Side-chain changes in a minibinder against a TraR/DksA family regulator

Target sequence: MVDRLDKLLTLKEELSARIAKINTELHNRRTSGKFSEQVVDRQNDDVLLNLKSEAEQELEQINHALTKIENSVYGICEKCHGKISSERLDAIPFAANCRNCFE

Starting binder sequence: SFLEKLLSLFSSPEERAIARFLAKAAKKGDIKKAKKKIKKILSPEERAQIARKIEKYQQFGGDDEGSEEIKKMLEILQPD

Predicted complex (target, then binder):
């Protein structure tokens, strides 16, 4: 359980740092003011916004998993209440469902 | 990059985590070990769904970059 908690906290820190870097980059580009830079920045902004959205979705799932640890239900499938395999949790530390209940 | 394009195929964080696992395994070349693990990670239905998305990318992507990795990822997802 400590190993799982450490893994989730590490992922949370990494994703939070990634989101902060993306926000800083988006802010710097918006304050440039030059038209030619703004055109290039819009193309890169779409990529950055998509990467930020993906990181935020994962962060939301990680926070949910941390709450499950606090409530002593980590590794329990939310649909069937069975055990989530250790191999699945190794690959997907924030998995909420077992492989039989995957959507 | 190849990984970024691959991850864009998947709408859920769970699918993207699996795609990262597959790409990492394909890069290392430990296909047999990865096949054993994937059976414990995913149902046959999940493997088929992910394989179909990757096959679609292979058909329409046309990018030679990553083609060997795509073949290995699909091999990992094969039922046997």
């Amino acid at each position: 359980m400590v190993d799982r908690l450490d893994k989730l906290l590490t992922l949370k820190e990494e994703l939070s740092a990634r989101i902060a870097k993306i926000n800083t980059e988006l802010h710097n580009r918006r304050t440039s003011g030059k038209f030619s830079e703004q055109v290039v920045d819009r193309q890169n902004d779409d990529v950055l916004l998509n990467l930020k959205s993906e990181a935020e979705q994962e962060l939301e799932q990680i926070n949910h998993a941390l709450t499950k640890i606090e409530n002593s239900v980590y590794g329990i499938c939310e649909k069937c209440h069975g055990k989530i395999s250790s191999e699945r949790l190794d690959a997907i530390p924030f998995a909420a469902n077992c492989r039989n209940c995957f959507e | 990059s190849f990984l970024e394009k691959l991850l864009s195929l998947f709408s859920s964080p769970e699918e993207r985590a699996i795609a990262r696992f597959l790409a990492k395994a394909a890069k290392k070349g430990d296909i047999k070990k990865a096949k054993k693990k994937i059976k414990k990670i995913l149902s046959p239905e999940e493997r088929a769904q992910i394989a179909r998305k990757i096959e679609k990318y292979q058909q329409f992507g046309g990018d030679d970059e990553g083609s060997e990795e795509i073949k290995k990822m699909l091999e990992i997802l094969q039922p046997d």

The target was a TraR/DksA family transcriptional regulator from Gammaproteobacteria, and the binder was an 80-residue helical protein. The site combined a helical face of the target around E54, Q57, E58 and Q61 with a stretch from S85 to F102, including E87, R88, I92 and F94. All structures and binding effects here were computed with a model, not measured.

The first variant was S43G, at a binder loop serine that only grazed target R99. The modelled interaction got stronger, and this became the running best. Glycine stayed at the same fringe, but binder K39 gained a backbone hydrogen bond to R99, perhaps because a more flexible loop let the chain settle closer.

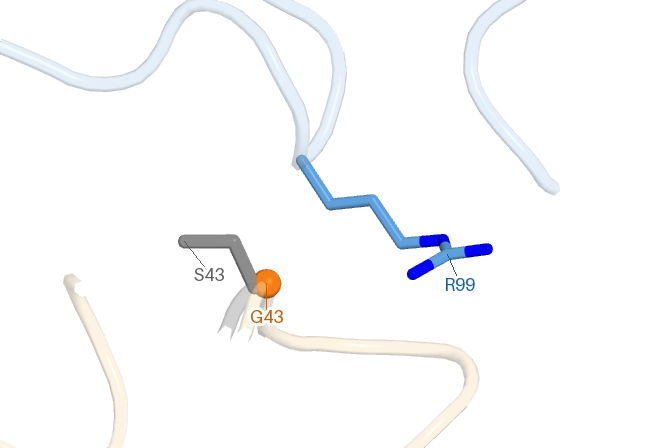
S43G near target R99, with the old side chain in gray, the new one in orange and target residues in blue. In every panel, a dashed line is a polar contact in that particular model; only those that persist from model to model count as bonds in the text.

E14Y replaced a helix 2 glutamate that formed a salt bridge with target R88 and lay against I92. It was predicted to be very damaging. Tyrosine touched target I92, F94 and E103, but that extra packing apparently could not compensate for the lost charge pair.

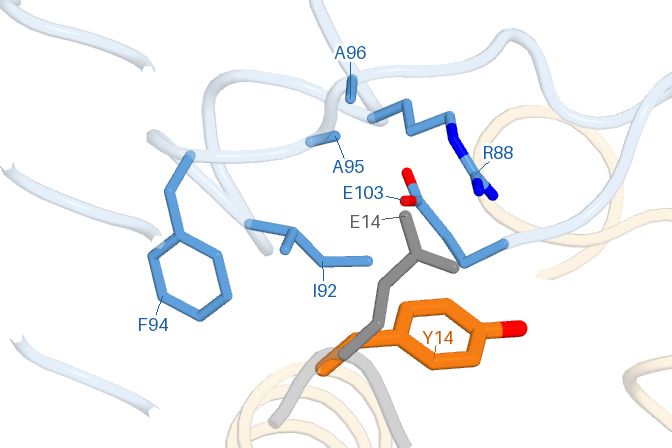
E14Y with target R88, I92, F94 and E103.

S11N altered a loop residue in marginal contact with target Q57. The calculation was indifferent, and serine stayed. Asparagine made equally little contact.

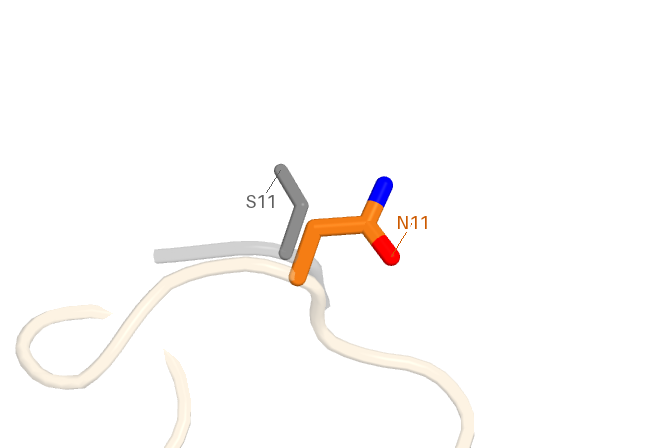
S11N, with no target residue close enough to draw.

R16E, A17K and K40V came together. Binder R16 had rested on target E54 and A17 on I92 and F94, while K40 had paired with E87 and made a backbone hydrogen bond to S85. The combination was strongly disfavored, and the model could no longer place the binder reliably. Acid beside acid, lysine on a hydrophobic patch and a lost salt bridge are all plausible causes, but they could not be separated.

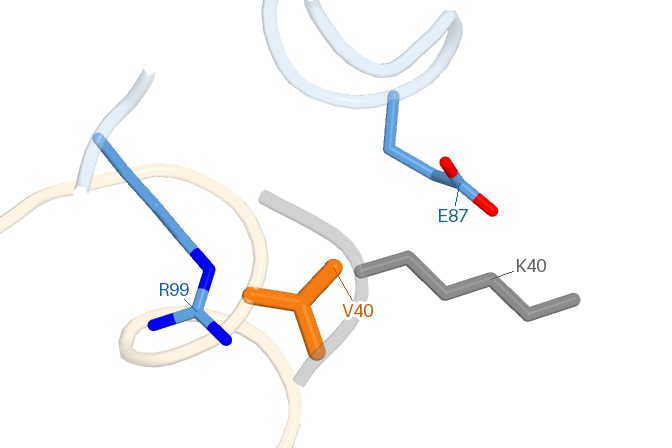
K40V with target E87 and R99.

Next were E4Q, L42A and G62Q. Binder E4 and G62 had no consistent target contact, and loop residue L42 brushed R88 and R99. The set was computed to be favorable, and all three were carried forward. Q4 now just reached target L51, A42 remained marginal and Q62 stayed clear. Binder R20 also no longer sat near the like charge of target R18, which may have helped, though no single change can take the credit.

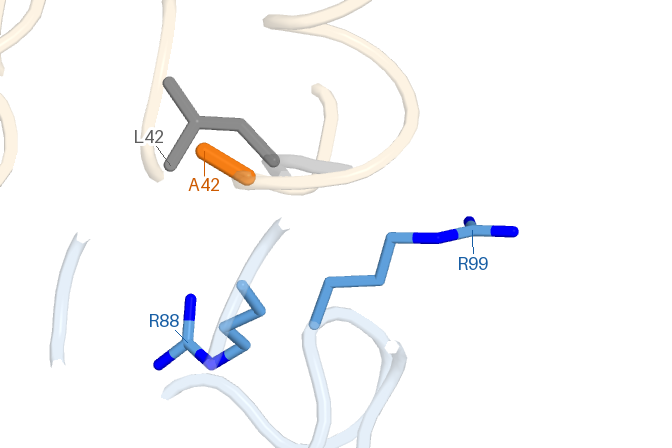
L42A with target R88 and R99.

R16N shortened the arginine that lay along target E54 and hydrogen-bonded to Q57. This variant was expected to be a weaker binder. Asparagine made no lasting contact, and binder R20 lost its salt bridge to target E58, suggesting that arginine's reach helped seat this part of helix 2.

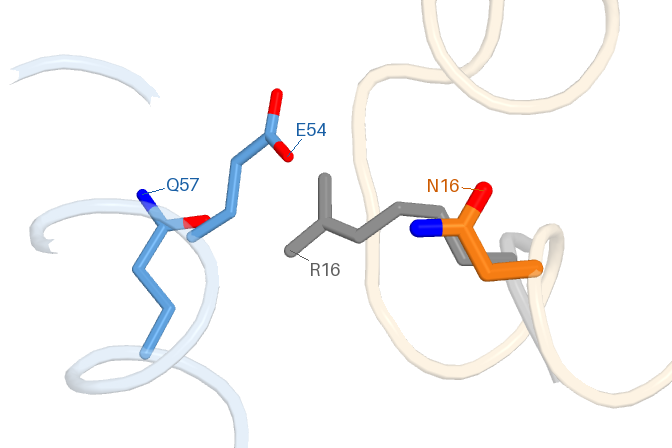
R16N with target E54 and Q57.

P13I changed a helix 2 proline nestled among target Q57, E58, Q61 and F94. The modelled interaction got much weaker. Isoleucine kept only E58 and F94, and binder R16 came away from E54 and Q57. The compact ring probably fitted where a branched side chain could not.

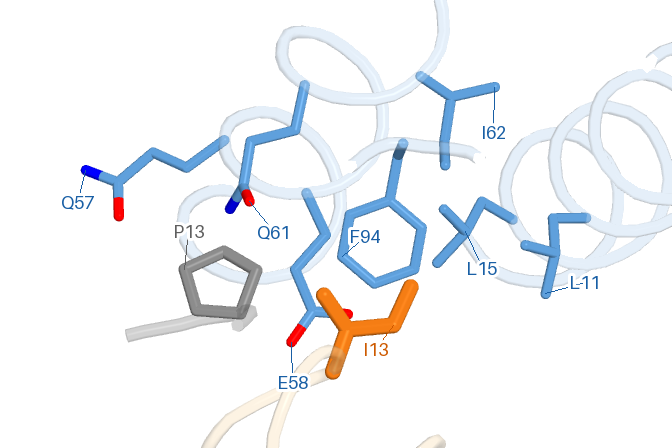
P13I with target Q57, E58, Q61 and F94.

K39R, in helix 3, exchanged the lysine with the backbone hydrogen bond to target R99. It was predicted to be tolerated, without a gain, and was not kept. The bond persisted, as one might expect of a backbone contact.

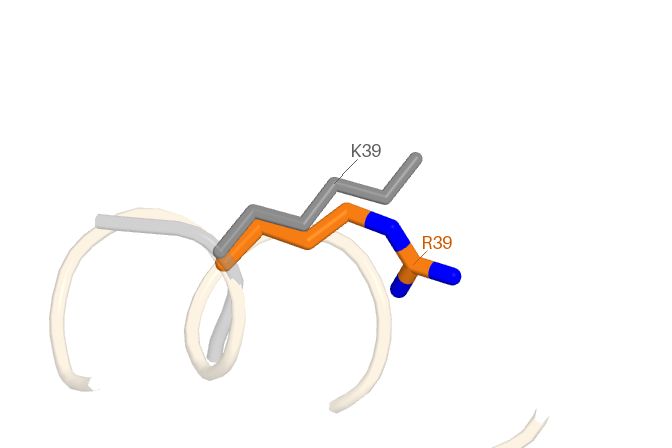
K39R, with no target residue near enough to be shown.

I18W, A42D and Q49K were combined. Binder I18 had packed against target I92, A42 had skimmed R88 and R99, and Q49 had lightly touched F102. The result was computed to be highly unfavorable. Tryptophan hardly met I92 and K49 only grazed target E103. D42 paired with R88 while binder E46 lost that partner, so the new salt bridge may merely have displaced an existing one. Added packing by binder E14, A17 and F21 did not rescue the set.

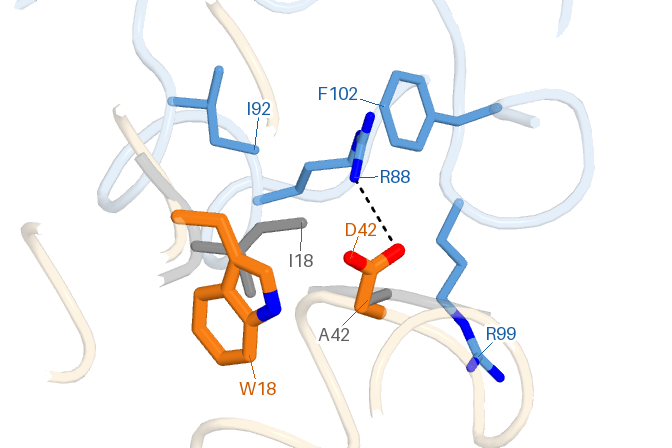
A42D and I18W with target R88, I92, R99 and F102.

R16V, R20K and I41L followed. Binder R16 had contacted target E54 and Q57, and R20 had paired with E58. I41 had sat against E87, R88 and A91, with a backbone hydrogen bond to R88. Together the changes were predicted to be severely damaging, leaving no dependable bound model. Losing R16 likely contributed, given R16N, but the two conservative swaps could not be judged individually.

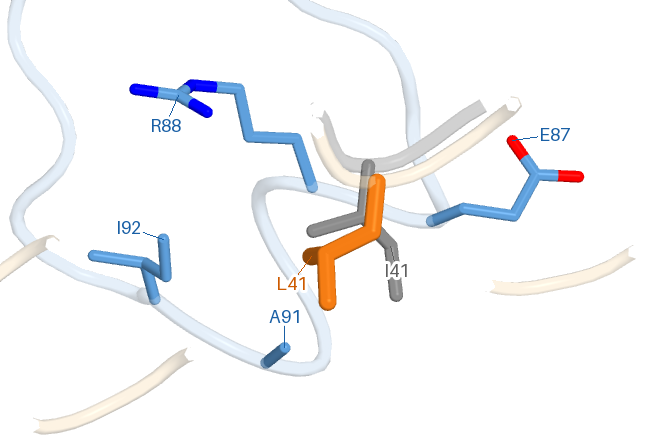
I41L with target E87, R88, A91 and I92.

R20W, on its own, replaced the salt-bridge partner of target E58. The calculation disfavored it. Tryptophan found no stable contact, and binder R16 lost its hold on E54 and Q57. The two arginines appeared to support each other on this acidic face.

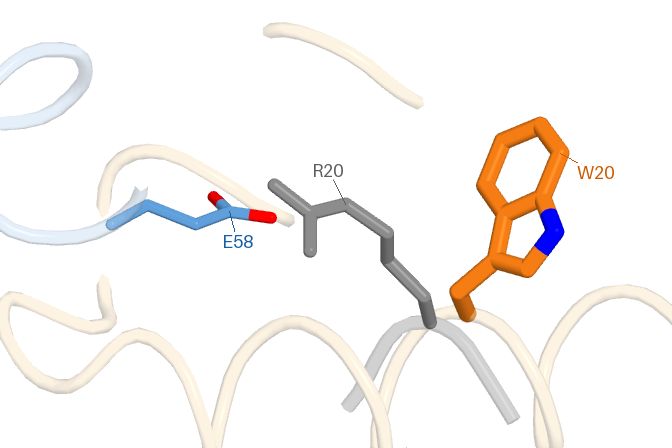
R20W with target E58.

R20E, K40F and E45A involved that same arginine, the lysine paired with target E87, and a helix 4 glutamate at the edge of F102. A weaker binder was expected from this set. E20 and A45 stayed off the target, and R16 lost its bond to Q57. F40 retained the backbone bond to S85 and packing on E87, but could not form a salt bridge. The lost charge pairs are a reasonable explanation, with their shares unknown.

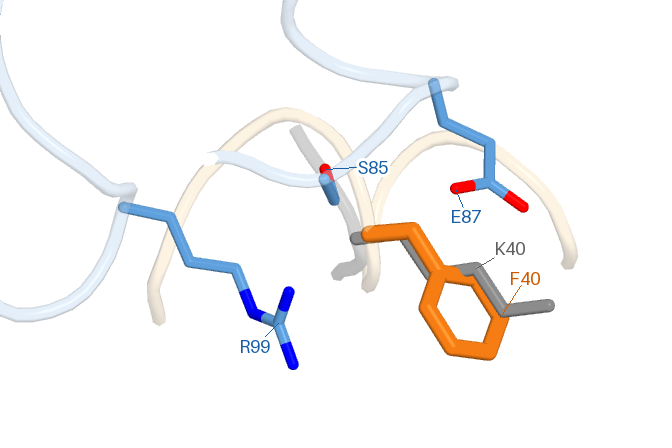
K40F with target S85, E87 and R99.

I41W enlarged the helix 3 residue lying against target E87, R88 and A91. It was computed to be very unfavorable. Tryptophan kept those contacts and added I92, but binder I18 lost I92, K40 lost its bonds to S85 and E87, and binder R47 came near the positive target R99. The bulky ring seemed to push its neighbors out of place.

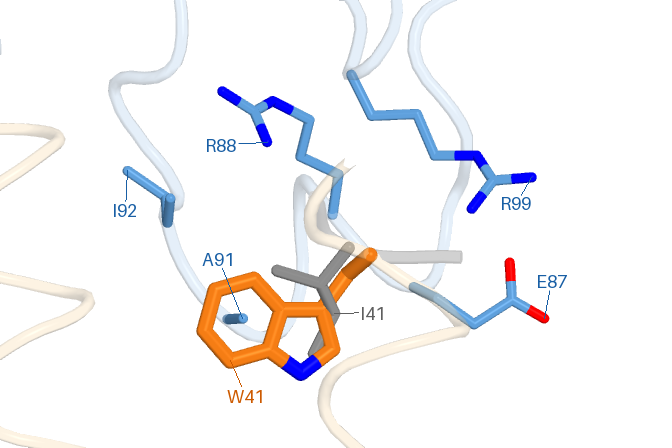
I41W with target E87, R88, A91, I92 and R99.

F2W, K28A and K72E changed residues in helices 1, 2 and 5 that had no regular contact with the target. The modelled interaction was essentially unchanged, and the running best stood. The replacements also stayed off the interface.

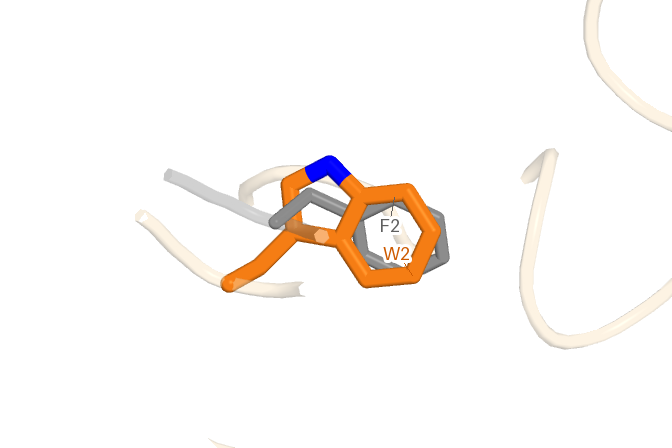
F2W, with no target residue within drawing range.

Q49F changed the helix 4 glutamine that just reached target F102. This was predicted to be advantageous and joined the running best. Phenylalanine packed against F102, and binder E14 gained a hydrogen bond to the backbone of target A96. An aromatic partner probably covered the target's ring better than a polar amide had.

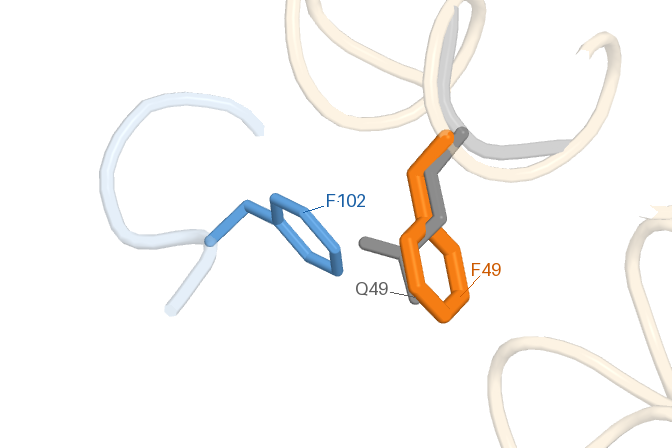
Q49F with target F102.

L9V, K37R and K39R altered two residues without steady contacts and the lysine backbone-bonded to target R99. The calculation found them about neutral, and none was retained. V9 and R37 stayed clear of the target, while R39 only brushed R99, suggesting that this bond was dispensable here.

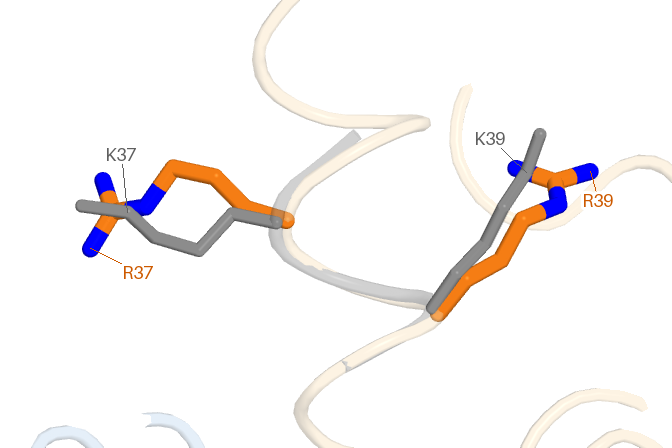
K39R and K37R, with no target residue close enough to appear.

S11G, E14Q and F49V were tested together. Binder S11 had grazed target Q57 and F49 had packed against F102. E14 had paired with R88, bonded to A96 and touched I92 and F94. The modelled interaction got weaker. G11 remained peripheral, and Q14 kept its packing but traded R88 and A96 for a hydrogen bond to Q61. V49 fell short of the target, although binder E45 now touched F102. The losses at 14 and 49 both fit the earlier single changes, but neither was isolated here.

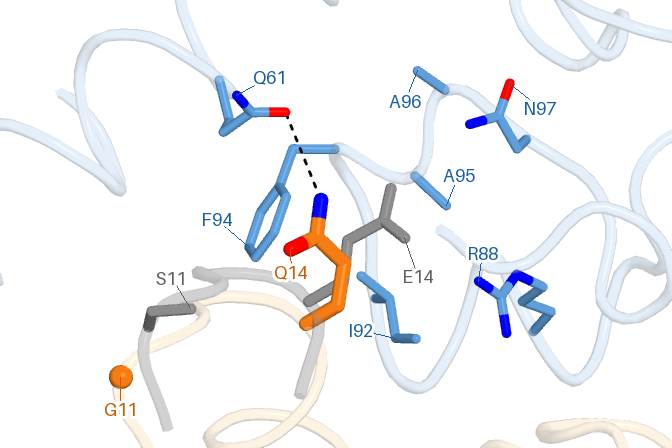
E14Q and S11G with target Q61, R88, I92, F94 and A96.

K37R alone replaced a helix 3 lysine with no persistent target contact. It was predicted to be tolerated but brought no benefit, and lysine stayed. Arginine did not engage the target either.

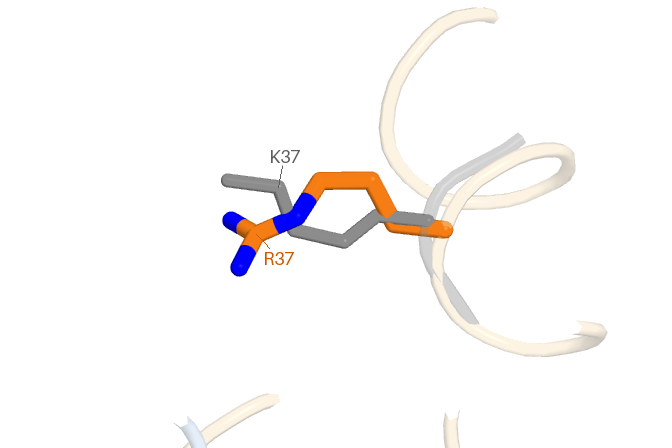
K37R, with no target residue near enough to draw.

The best design overall carried E4Q, L42A, S43G, Q49F and G62Q. It had a confidently modelled interface and was expected to be a much stronger binder than the start.

Final binder sequence: SFLQKLLSLFSSPEERAIARFLAKAAKKGDIKKAKKKIKKIAGPEERAFIARKIEKYQQFGQDDEGSEEIKKMLEILQPD

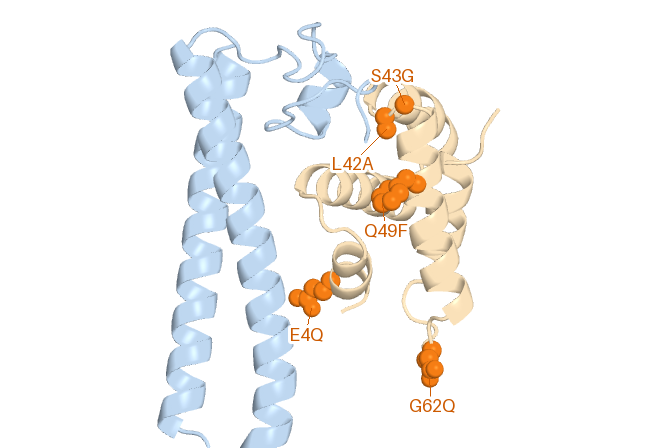
The final complex, with the target in pale blue, the binder in pale orange and side chains that differ from the start as orange spheres.

For this target, the predictions favored long, positive side chains at binder 16 and 20, facing target E54, Q57 and E58, and a compact proline at 13. They favored glutamate at 14 to pair with target R88, isoleucine over tryptophan at 41, and phenylalanine at 49 against F102. Glycine at 43 suited the loop near R99. Binder A17 and I18 on target I92, K40 beside E87, and E46 paired with R88 also belonged to the modelled interface, although none was changed alone.

The calculations argued against giving up charge pairs for aromatic bulk, shortening R16, or forcing larger side chains into 13 and 41. Added hydrophobic surface was favored at 49, where a lightly touched target ring was available, while swaps at outlying positions such as 11 and 37 made little predicted difference.